# A binder for an S18 alanine acetyltransferase, swap by swap

The target is the ribosomal-protein-S18p-alanine acetyltransferase from Euzebya, an enzyme that acetylates the N-terminal alanine of ribosomal protein S18. The chain shown may be one domain of it. The binder is a minibinder of 68 residues.

Target sequence: MTAVTVRPMVPDHLPEVLAIEQAVQPQPWTEGLFLAELAEPTRAYRVALDPSGTVLGFGGILVAVDEMHVTTLATSADHLRRGIASHLMVELMDEALARGATAATLEVRTENHAAQRLYARFGFAPVGVRPGYYAATGEDALIMWAHDIDGADAARRLDGLRVASATARTATLEGAR

Starting binder sequence: MKAFLVFKGKLKEFDSYDELEEYAKKNEELAERFGKLPKTKEEAIEQAKKNGTFVYADDDIIYSLVNQ

Computed backbone of the complex, before any changes:
């Protein structure tokens, strides 16, 4: 398992972020959109880095009052880097909770089964579909919600996911050569 | 309480767990899968009442109960 460190996204990350975005997203965000998002106080963006500082993936949230919205989540197309999205989600959920979120929501393509299963592990439940949500492809969005993310059951779920991530991250830092 | 099933990339919505169960019985693969679920119907409903939602996922299905 490749060691992963999660850090706040800054403009210096954008060349690698955009390369991933353009490779994996059907409708990639522009550099200008990322810069605007980084400037917004209600947003929080993170990058996942390997020990050399290479960007493996990124994600972001919006917290409005008490609701977290996952705005984006993407990982490099390298299948040997499994678990990157989980590392990002742990850190994003922690940030949303720190900002007072009690619920979370997202949209995900109905064909993106891997992302749907990832979100389900984090407690997001399918609750509906928006037909034709993705205009360029005509694809539908699956709407997923996690309620009571600040509750005891949710805390136990997230703590289990965090422990796995923190153990790997800590071991990497201590064993750096 | 509404139920949702994601199976083979398609989402279906049901007005209850009972309707989801009835639907699953009509598909041999789903019927076998539902017979092997780790939580009983009653356990899933209780979790949905407690937490607002219940979700189960594996490599083949996701299903949820939403307490509305």
């Amino acid at each position: 398992m490749t060691a992963v460190t999660v850090r706040p996204m800054v403009p210096d990350h954008l060349p690698e972020v955009l390369a991933i975005e353009q490779a994996v997203q059907p409708q990639p965000w522009t550099e200008g959109l990322f810069l605007a998002e980084l400037a917004e106080p209600t947003r929080a963006y993170r990058v996942a880095l390997d020990p050399s500082g290479t960007v493996l993936g990124f994600g972001g949230i919006l917290v409005a009052v008490d609701e977290m919205h996952v705005t984006t989540l993407a990982t490099s197309a390298d299948h040997l880097r499994r678990g990157i999205a989980s590392h990002l989600m742990v850190e994003l959920m922690d940030e949303a909770l720190a900002r007072g979120a009690t619920a979370a929501t997202l949209e995900v393509r109905t064909e993106n089964h891997a992302a749907q299963r990832l979100y389900a592990r984090f407690g997001f439940a399918p609750v509906g579909v928006r037909p034709g949500y993705y205009a360029a492809t005509g694809e539908d969005a699956l709407i997923m919600w996690a309620h009571d993310i600040d509750g005891a059951d949710a805390a136990r779920r997230l703590d289990g996911l965090r422990v796995a991530s923190a153990t790997a991250r800590t071991a990497t830092l201590e064993g750096a050569r | 309480m509404k139920a949702f099933l994601v199976f083979k990339g398609k989402l279906k919505e049901f007005d209850s767990y009972d309707e989801l169960e009835e639907y699953a019985k009509k598909n041999e693969e789903l019927a076998e899968r539902f017979g092997k679920l780790p939580k009983t119907k009653e356990e899933a409903i209780e979790q949905a009442k407690k937490n607002g939602t219940f979700v189960y996922a594996d490599d083949d299905i996701i299903y949820s109960l939403v307490n509305q």

Structures and outcomes alike are computed: each verdict is a prediction model's reading of the interface, and nothing here has been measured in a lab.

The site on the target is mixed. Its helices offer H113, Q116, R117, A120, D153 and R156. Its strands offer a mostly nonpolar run, A125 to V129, with L142 and M144 alongside. T110, E111, F124 and D148 sit in loops.

The starting binder meets this surface mainly with strands. Its F4 and V6 lie against target P126, and F4 also reaches V127. L11 covers V129 and L142, while V55 and I62 fill in around A120, A125 and P126. The S64 side chain hydrogen-bonds to the backbone of P126. At one edge, binder K50 forms a salt bridge with target D153.

Each design below changes one or two binder residues in the running best, which at first is the starting binder.

## 1. Positions 6 and 62

The swaps are V to N at position 6, on the first strand, and I to V at position 62, on the fourth. V6 rests on target P126. I62 is a broader contact, touching Q116, R117, A120 and P126.

Predicted affinity decreases sharply, and the running best stays as it is. The model gives no dependable placement for N6 or V62, so no new contacts can be read. One swap puts a polar group where a nonpolar one sat and the other trims a nonpolar side chain; either could plausibly hurt, and the pair doesn't say which does.

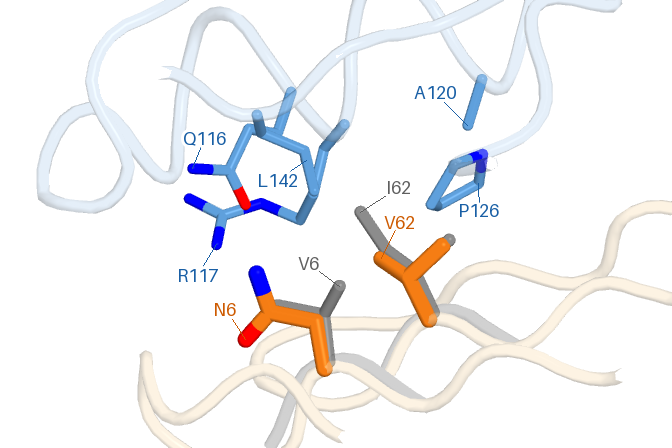
V6N and I62V laid onto the earlier design's pose, with the old side chains gray, the new ones orange, and target residues Q116, R117, A120, P126 and L142 blue. The close-ups each come from a single predicted structure, whose polar contacts are dashed; the discussion ignores those that don't recur across predictions.

## 2. Positions 54 and 62

Here F becomes W at position 54, on the third strand, and I becomes L at position 62. F54 only grazes target A125, while I62 makes the same broad contact with Q116, R117, A120 and P126.

The running best keeps its place, as predicted affinity decreases. Neither new side chain is placed with confidence. L62 is as nonpolar as isoleucine but differently branched, so shape may matter here, though W54 could equally be responsible.

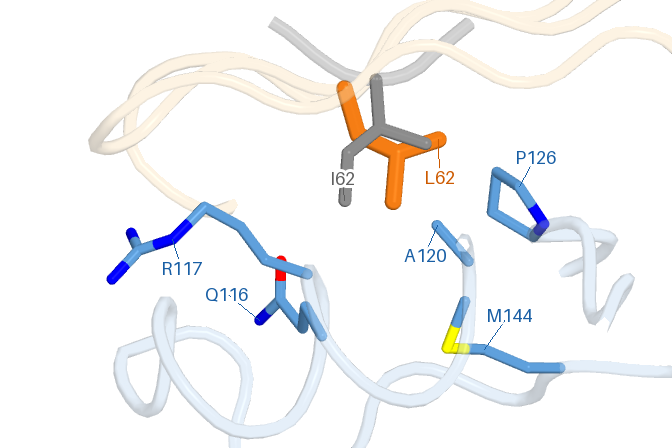
I62L beside target residues Q116, R117, A120, P126 and M144.

## 3. Positions 49 and 53

The swaps are K to E at position 49, on the third helix, and T to S at position 53, on the third strand. K49 has no steady contact with the target. T53 packs against A125.

Predicted affinity increases, and both swaps carry forward into a new running best. E49 still has no steady contact, and S53 makes only light touches on A125, W145 and H147. These contacts don't explain the gain, and the two swaps can't be separated.

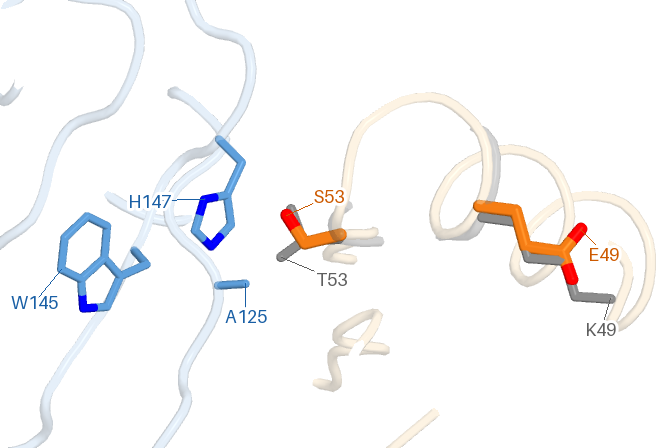
T53S and K49E, with target residues A125, W145 and H147.

## 4. Positions 4 and 54

Both swaps turn F into L, at position 4 on the first strand and position 54 on the third. F4 lies on target P126 and V127; F54 barely reaches A125.

This design shows a large drop in predicted affinity and is set aside. The model has no trustworthy pose for either leucine. F4 has far more contact to lose than F54, so the loss of its broad aromatic face is a likely factor, but the pair leaves that unproven.

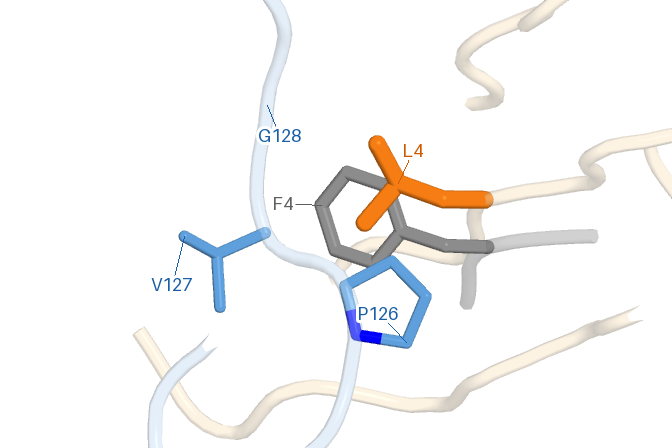
F4L next to target residues P126, V127 and G128.

## 5. Position 11

A single swap: L to F at position 11, on the second strand. L11 packs on target G128, V129 and L142.

Predicted affinity increases, and F11 joins the running best. The new ring keeps all three contacts and adds P126 and V127, while V66 elsewhere on the binder gives up its contact with V127. Because this swap stands alone, the gain belongs to it. The likely reason is size: phenylalanine covers more of this nonpolar strand surface than leucine.

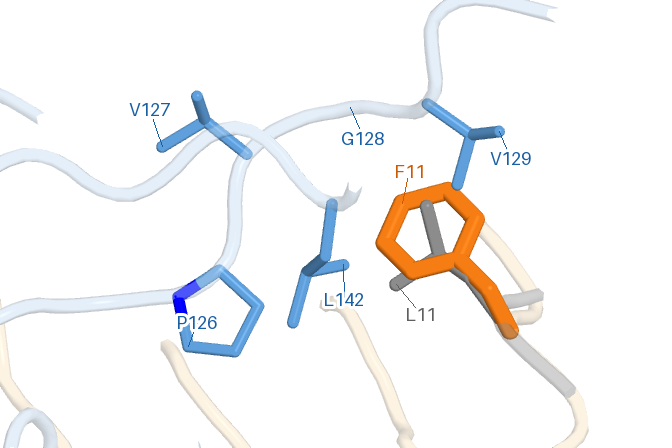
L11F with target residues P126, V127, G128, V129 and L142.

## 6. Positions 55 and 57

On the third strand, V becomes L at position 55 and A becomes S at position 57. V55 packs among target A120, G123, F124 and A125. A57 lightly touches A120.

Predicted affinity falls a long way, so neither swap is kept. No reliable contacts can be read for L55 or S57. The longer leucine may not fit among V55's close neighbors, but serine's added polarity came along with it, and the two effects remain tangled.

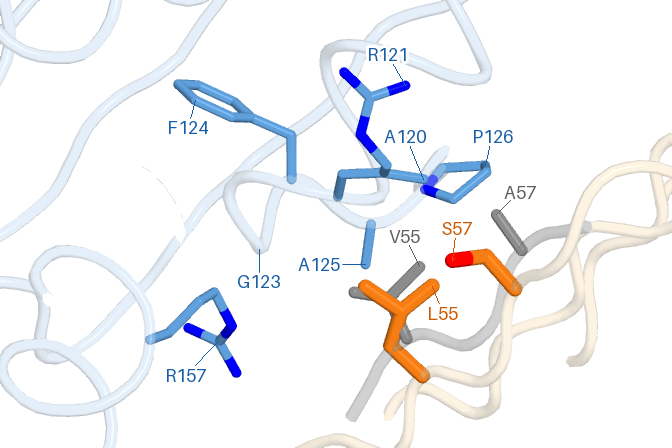
V55L and A57S, with target residues A120, R121, G123, F124, A125, P126 and R157.

## 7. Position 57

Now A becomes P at position 57, with nothing else changed. A57 sits in the third strand and brushes target A120.

The result is a strong decrease in predicted affinity, and alanine stays. Yet the contacts look richer: P57 packs on A120 and R121, and the backbone of binder D59 gains a hydrogen bond to R117. Contact alone therefore doesn't explain the verdict. Proline is often poorly tolerated within a strand, which may be the hidden cost.

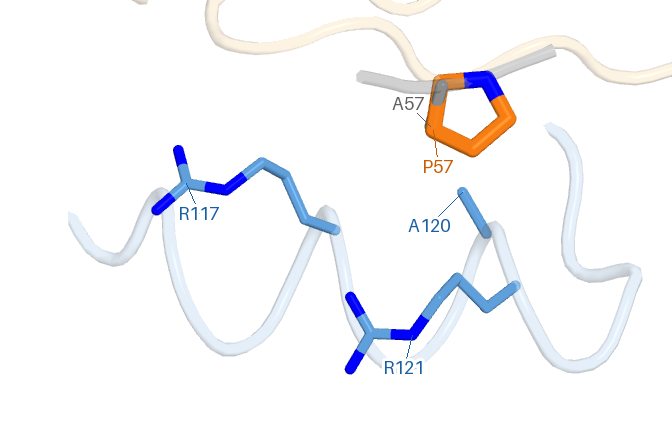
A57P near target residues R117, A120 and R121.

## 8. Positions 6 and 7

Two neighbors on the first strand change: V to N at position 6 and F to Y at position 7. V6 packs on target P126 and L142. F7 has no steady contact with the target.

Predicted affinity increases, and both swaps enter the running best. The N6 side chain hydrogen-bonds to the backbone of T110 and to Q116, still resting on L142, and Y7 lightly touches H113. The backbone of binder G9 gains hydrogen bonds to T110 and H113, and A57 now packs on R117. In exchange, F11 loses V127, V55 loses G123 and I62 loses R117.

Asparagine probably suits the polar groups beside this spot. The same V6N swap fared badly alongside I62V, so its value may depend on its partners, and Y7's share is unknown.

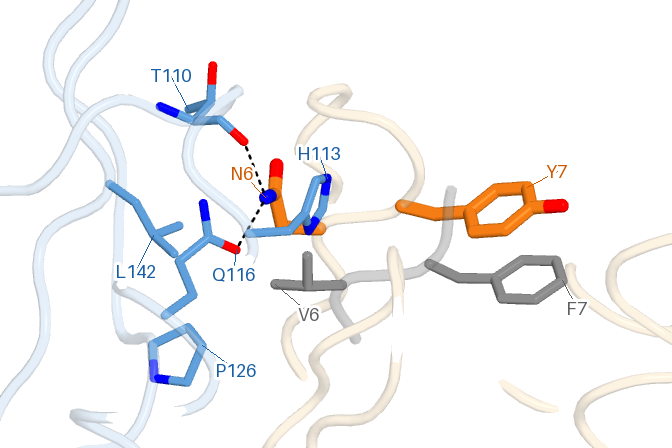
V6N and F7Y, with target residues T110, H113, Q116, P126 and L142.

## 9. Positions 4 and 55

The swaps are F to H at position 4 and V to T at position 55. F4 packs on target P126 and V127, and V55 on A120 and A125.

Predicted affinity decreases, and the running best is unchanged. H4 keeps both packing contacts, and its side chain adds hydrogen bonds to the backbone of P126 and V127. T55 holds A125 but loses A120. The new hydrogen bonds evidently don't make up the difference. Both swaps add polarity at nonpolar contacts, a plausible shared weakness, though their effects can't be split.

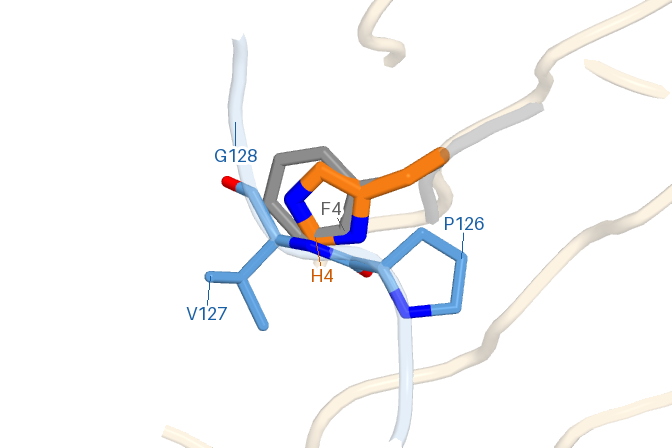
F4H beside target residues P126, V127 and G128.

## 10. Positions 11 and 59

F returns to L at position 11, and D becomes Q at position 59, in a loop. F11 packs on target G128, V129 and L142. D59 hydrogen-bonds to R117 through its backbone.

Predicted affinity decreases markedly, and F11 and D59 both stay. The model can't settle where L11 or Q59 would go. Losing the larger ring fits the earlier gain from L11F, but losing the negative charge near R117 may contribute as well.

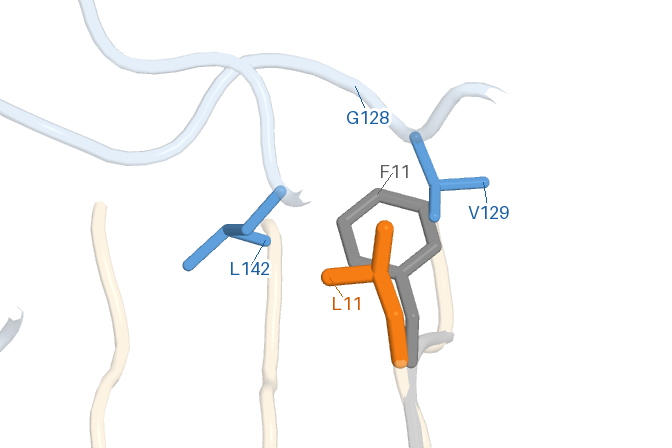
F11L laid onto the earlier design's pose, with target residues G128, V129 and L142.

## 11. Positions 51 and 59

Both swaps bring in glutamate: N to E at position 51, on the third helix, and D to E at position 59. N51 lightly touches target D148 and D153, and D59 has its backbone hydrogen bond to R117.

Predicted affinity holds about level, and the swaps aren't carried forward. E51 packs on D153, placing two negative charges close together, while E59 keeps the backbone bond to R117. The like charges would be expected to cost something, but no clear penalty appears.

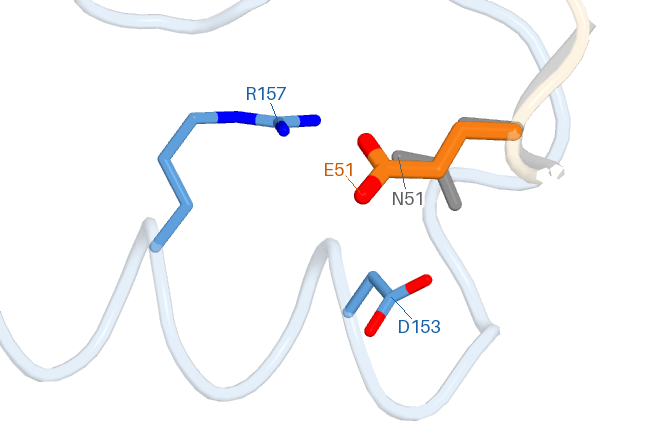
N51E near target residues D153 and R157.

## 12. Position 55

V becomes I at position 55, alone. V55 packs on target A120 and A125.

For this one small enlargement, predicted affinity decreases steeply, and valine remains. The pose is too uncertain to show what I55 touches. The likely reading is that there is little spare room here, so even a slightly bigger nonpolar side chain is unwelcome.

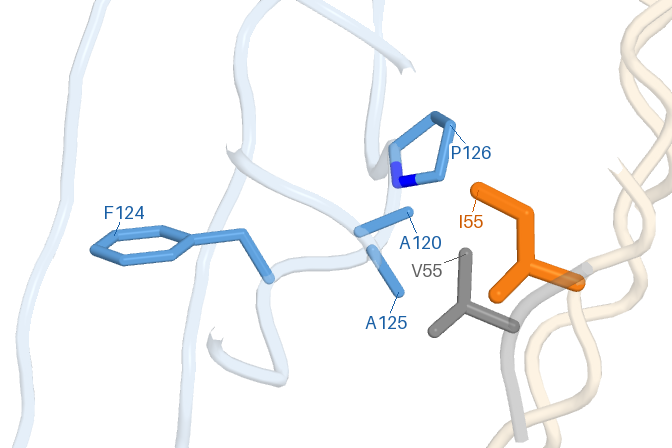
V55I with target residues A120, F124, A125 and P126.

## 13. Positions 61 and 66

On the fourth strand, I becomes Q at position 61 and V becomes M at position 66. I61 skims target H113, and V66 lightly meets P126 and V127.

Predicted affinity decreases greatly, and the running best stands. Neither Q61 nor M66 has a pose worth interpreting. Q61 is more polar and M66 is longer than the residue it replaces; either change could be at fault.

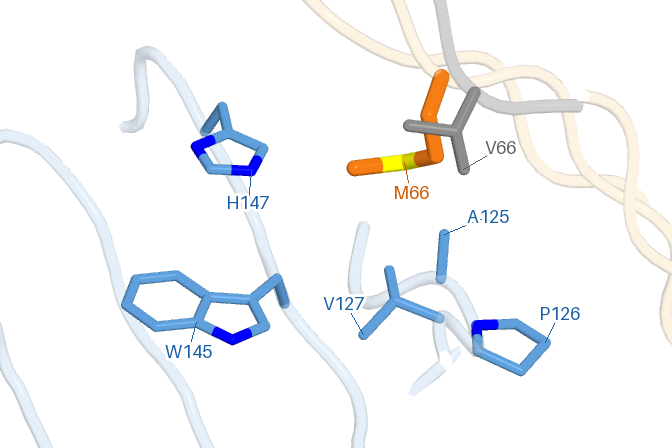
V66M beside target residues A125, P126, V127, W145 and H147.

## 14. Position 66

V becomes F at position 66 as the only change. V66 makes light contact with target P126 and V127.

The swap is dropped after a severe decrease in predicted affinity. F66 can't be placed with confidence. Since V66 touches the target so lightly, a lost contact seems a weaker explanation than the bulk of the new ring, though this remains an inference.

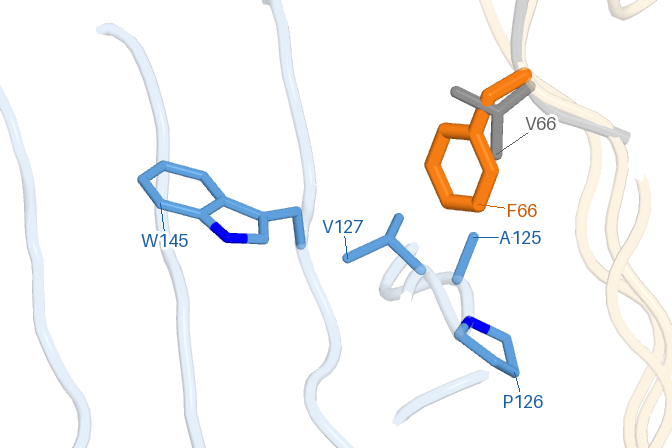
V66F laid onto the earlier design's pose, with target residues A125, P126, V127 and W145.

## 15. Position 61

I becomes T at position 61, again alone. I61 only brushes target H113.

Predicted affinity decreases, so isoleucine stays. The backbone of T61 hydrogen-bonds to H113, and binder D59 forms a salt bridge with R117, while D60 loses its packing on H113. Those gains don't explain the drop. Threonine is smaller and more polar than isoleucine, which may matter more than the new bonds.

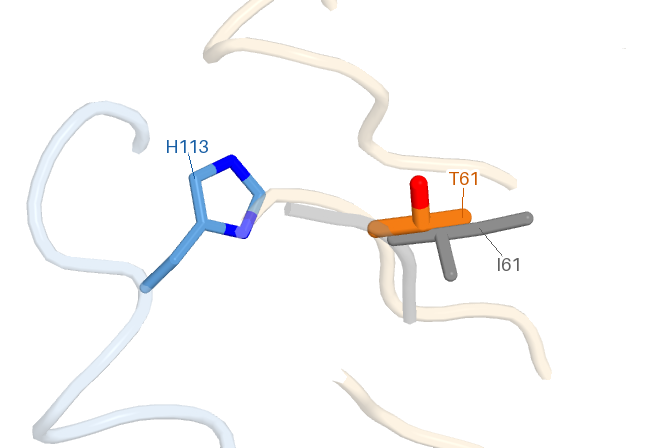
I61T with target residue H113.

## The best design

The overall best is the running best set at design 8. It carries V6N, F7Y, L11F, K49E and T53S, and its predicted affinity is far higher than the starting binder's.

Final binder sequence: MKAFLNYKGKFKEFDSYDELEEYAKKNEELAERFGKLPKTKEEAIEQAEKNGSFVYADDDIIYSLVNQ

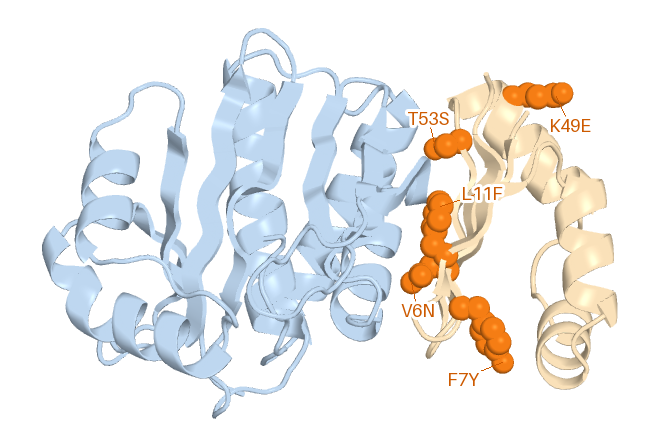
The whole final complex, target pale blue and binder pale orange, with the side chains that differ from the start as orange spheres.

## What this target wants from a binder

The predictions favor a nonpolar core against the target's strand from A125 to V129 and nearby L142. Position 11 carries the clearest lesson: phenylalanine beats leucine when that is the only change. F4 also belongs to this core. Leucine and histidine there both came with lower predictions, though each arrived with a second swap.

Fit matters as much as greasiness. Position 55 favors valine: isoleucine alone does badly, and designs with leucine or threonine also fall. Position 66 favors valine over phenylalanine, and a design with methionine fares no better. Position 62 seems to favor isoleucine, since designs with valine or leucine there lose ground, but only in pairs. Position 57 favors alanine and clearly disfavors proline.

Toward T110, H113 and Q116, some polarity is favored. N6 with Y7 does well there, yet N6 with V62 did not, so asparagine isn't a safe choice in every setting. Position 61, close by, favors isoleucine over threonine.

At the charged edge, K50 pairs with target D153, and D59 sits near R117. K50 was never varied, nor was S64, which bonds to the backbone of P126, so their importance is only inferred from their contacts.

What to avoid, on these predictions, is extra bulk at positions 55 and 66, proline at 57, and trusting a new hydrogen bond to repay a disturbed nonpolar contact.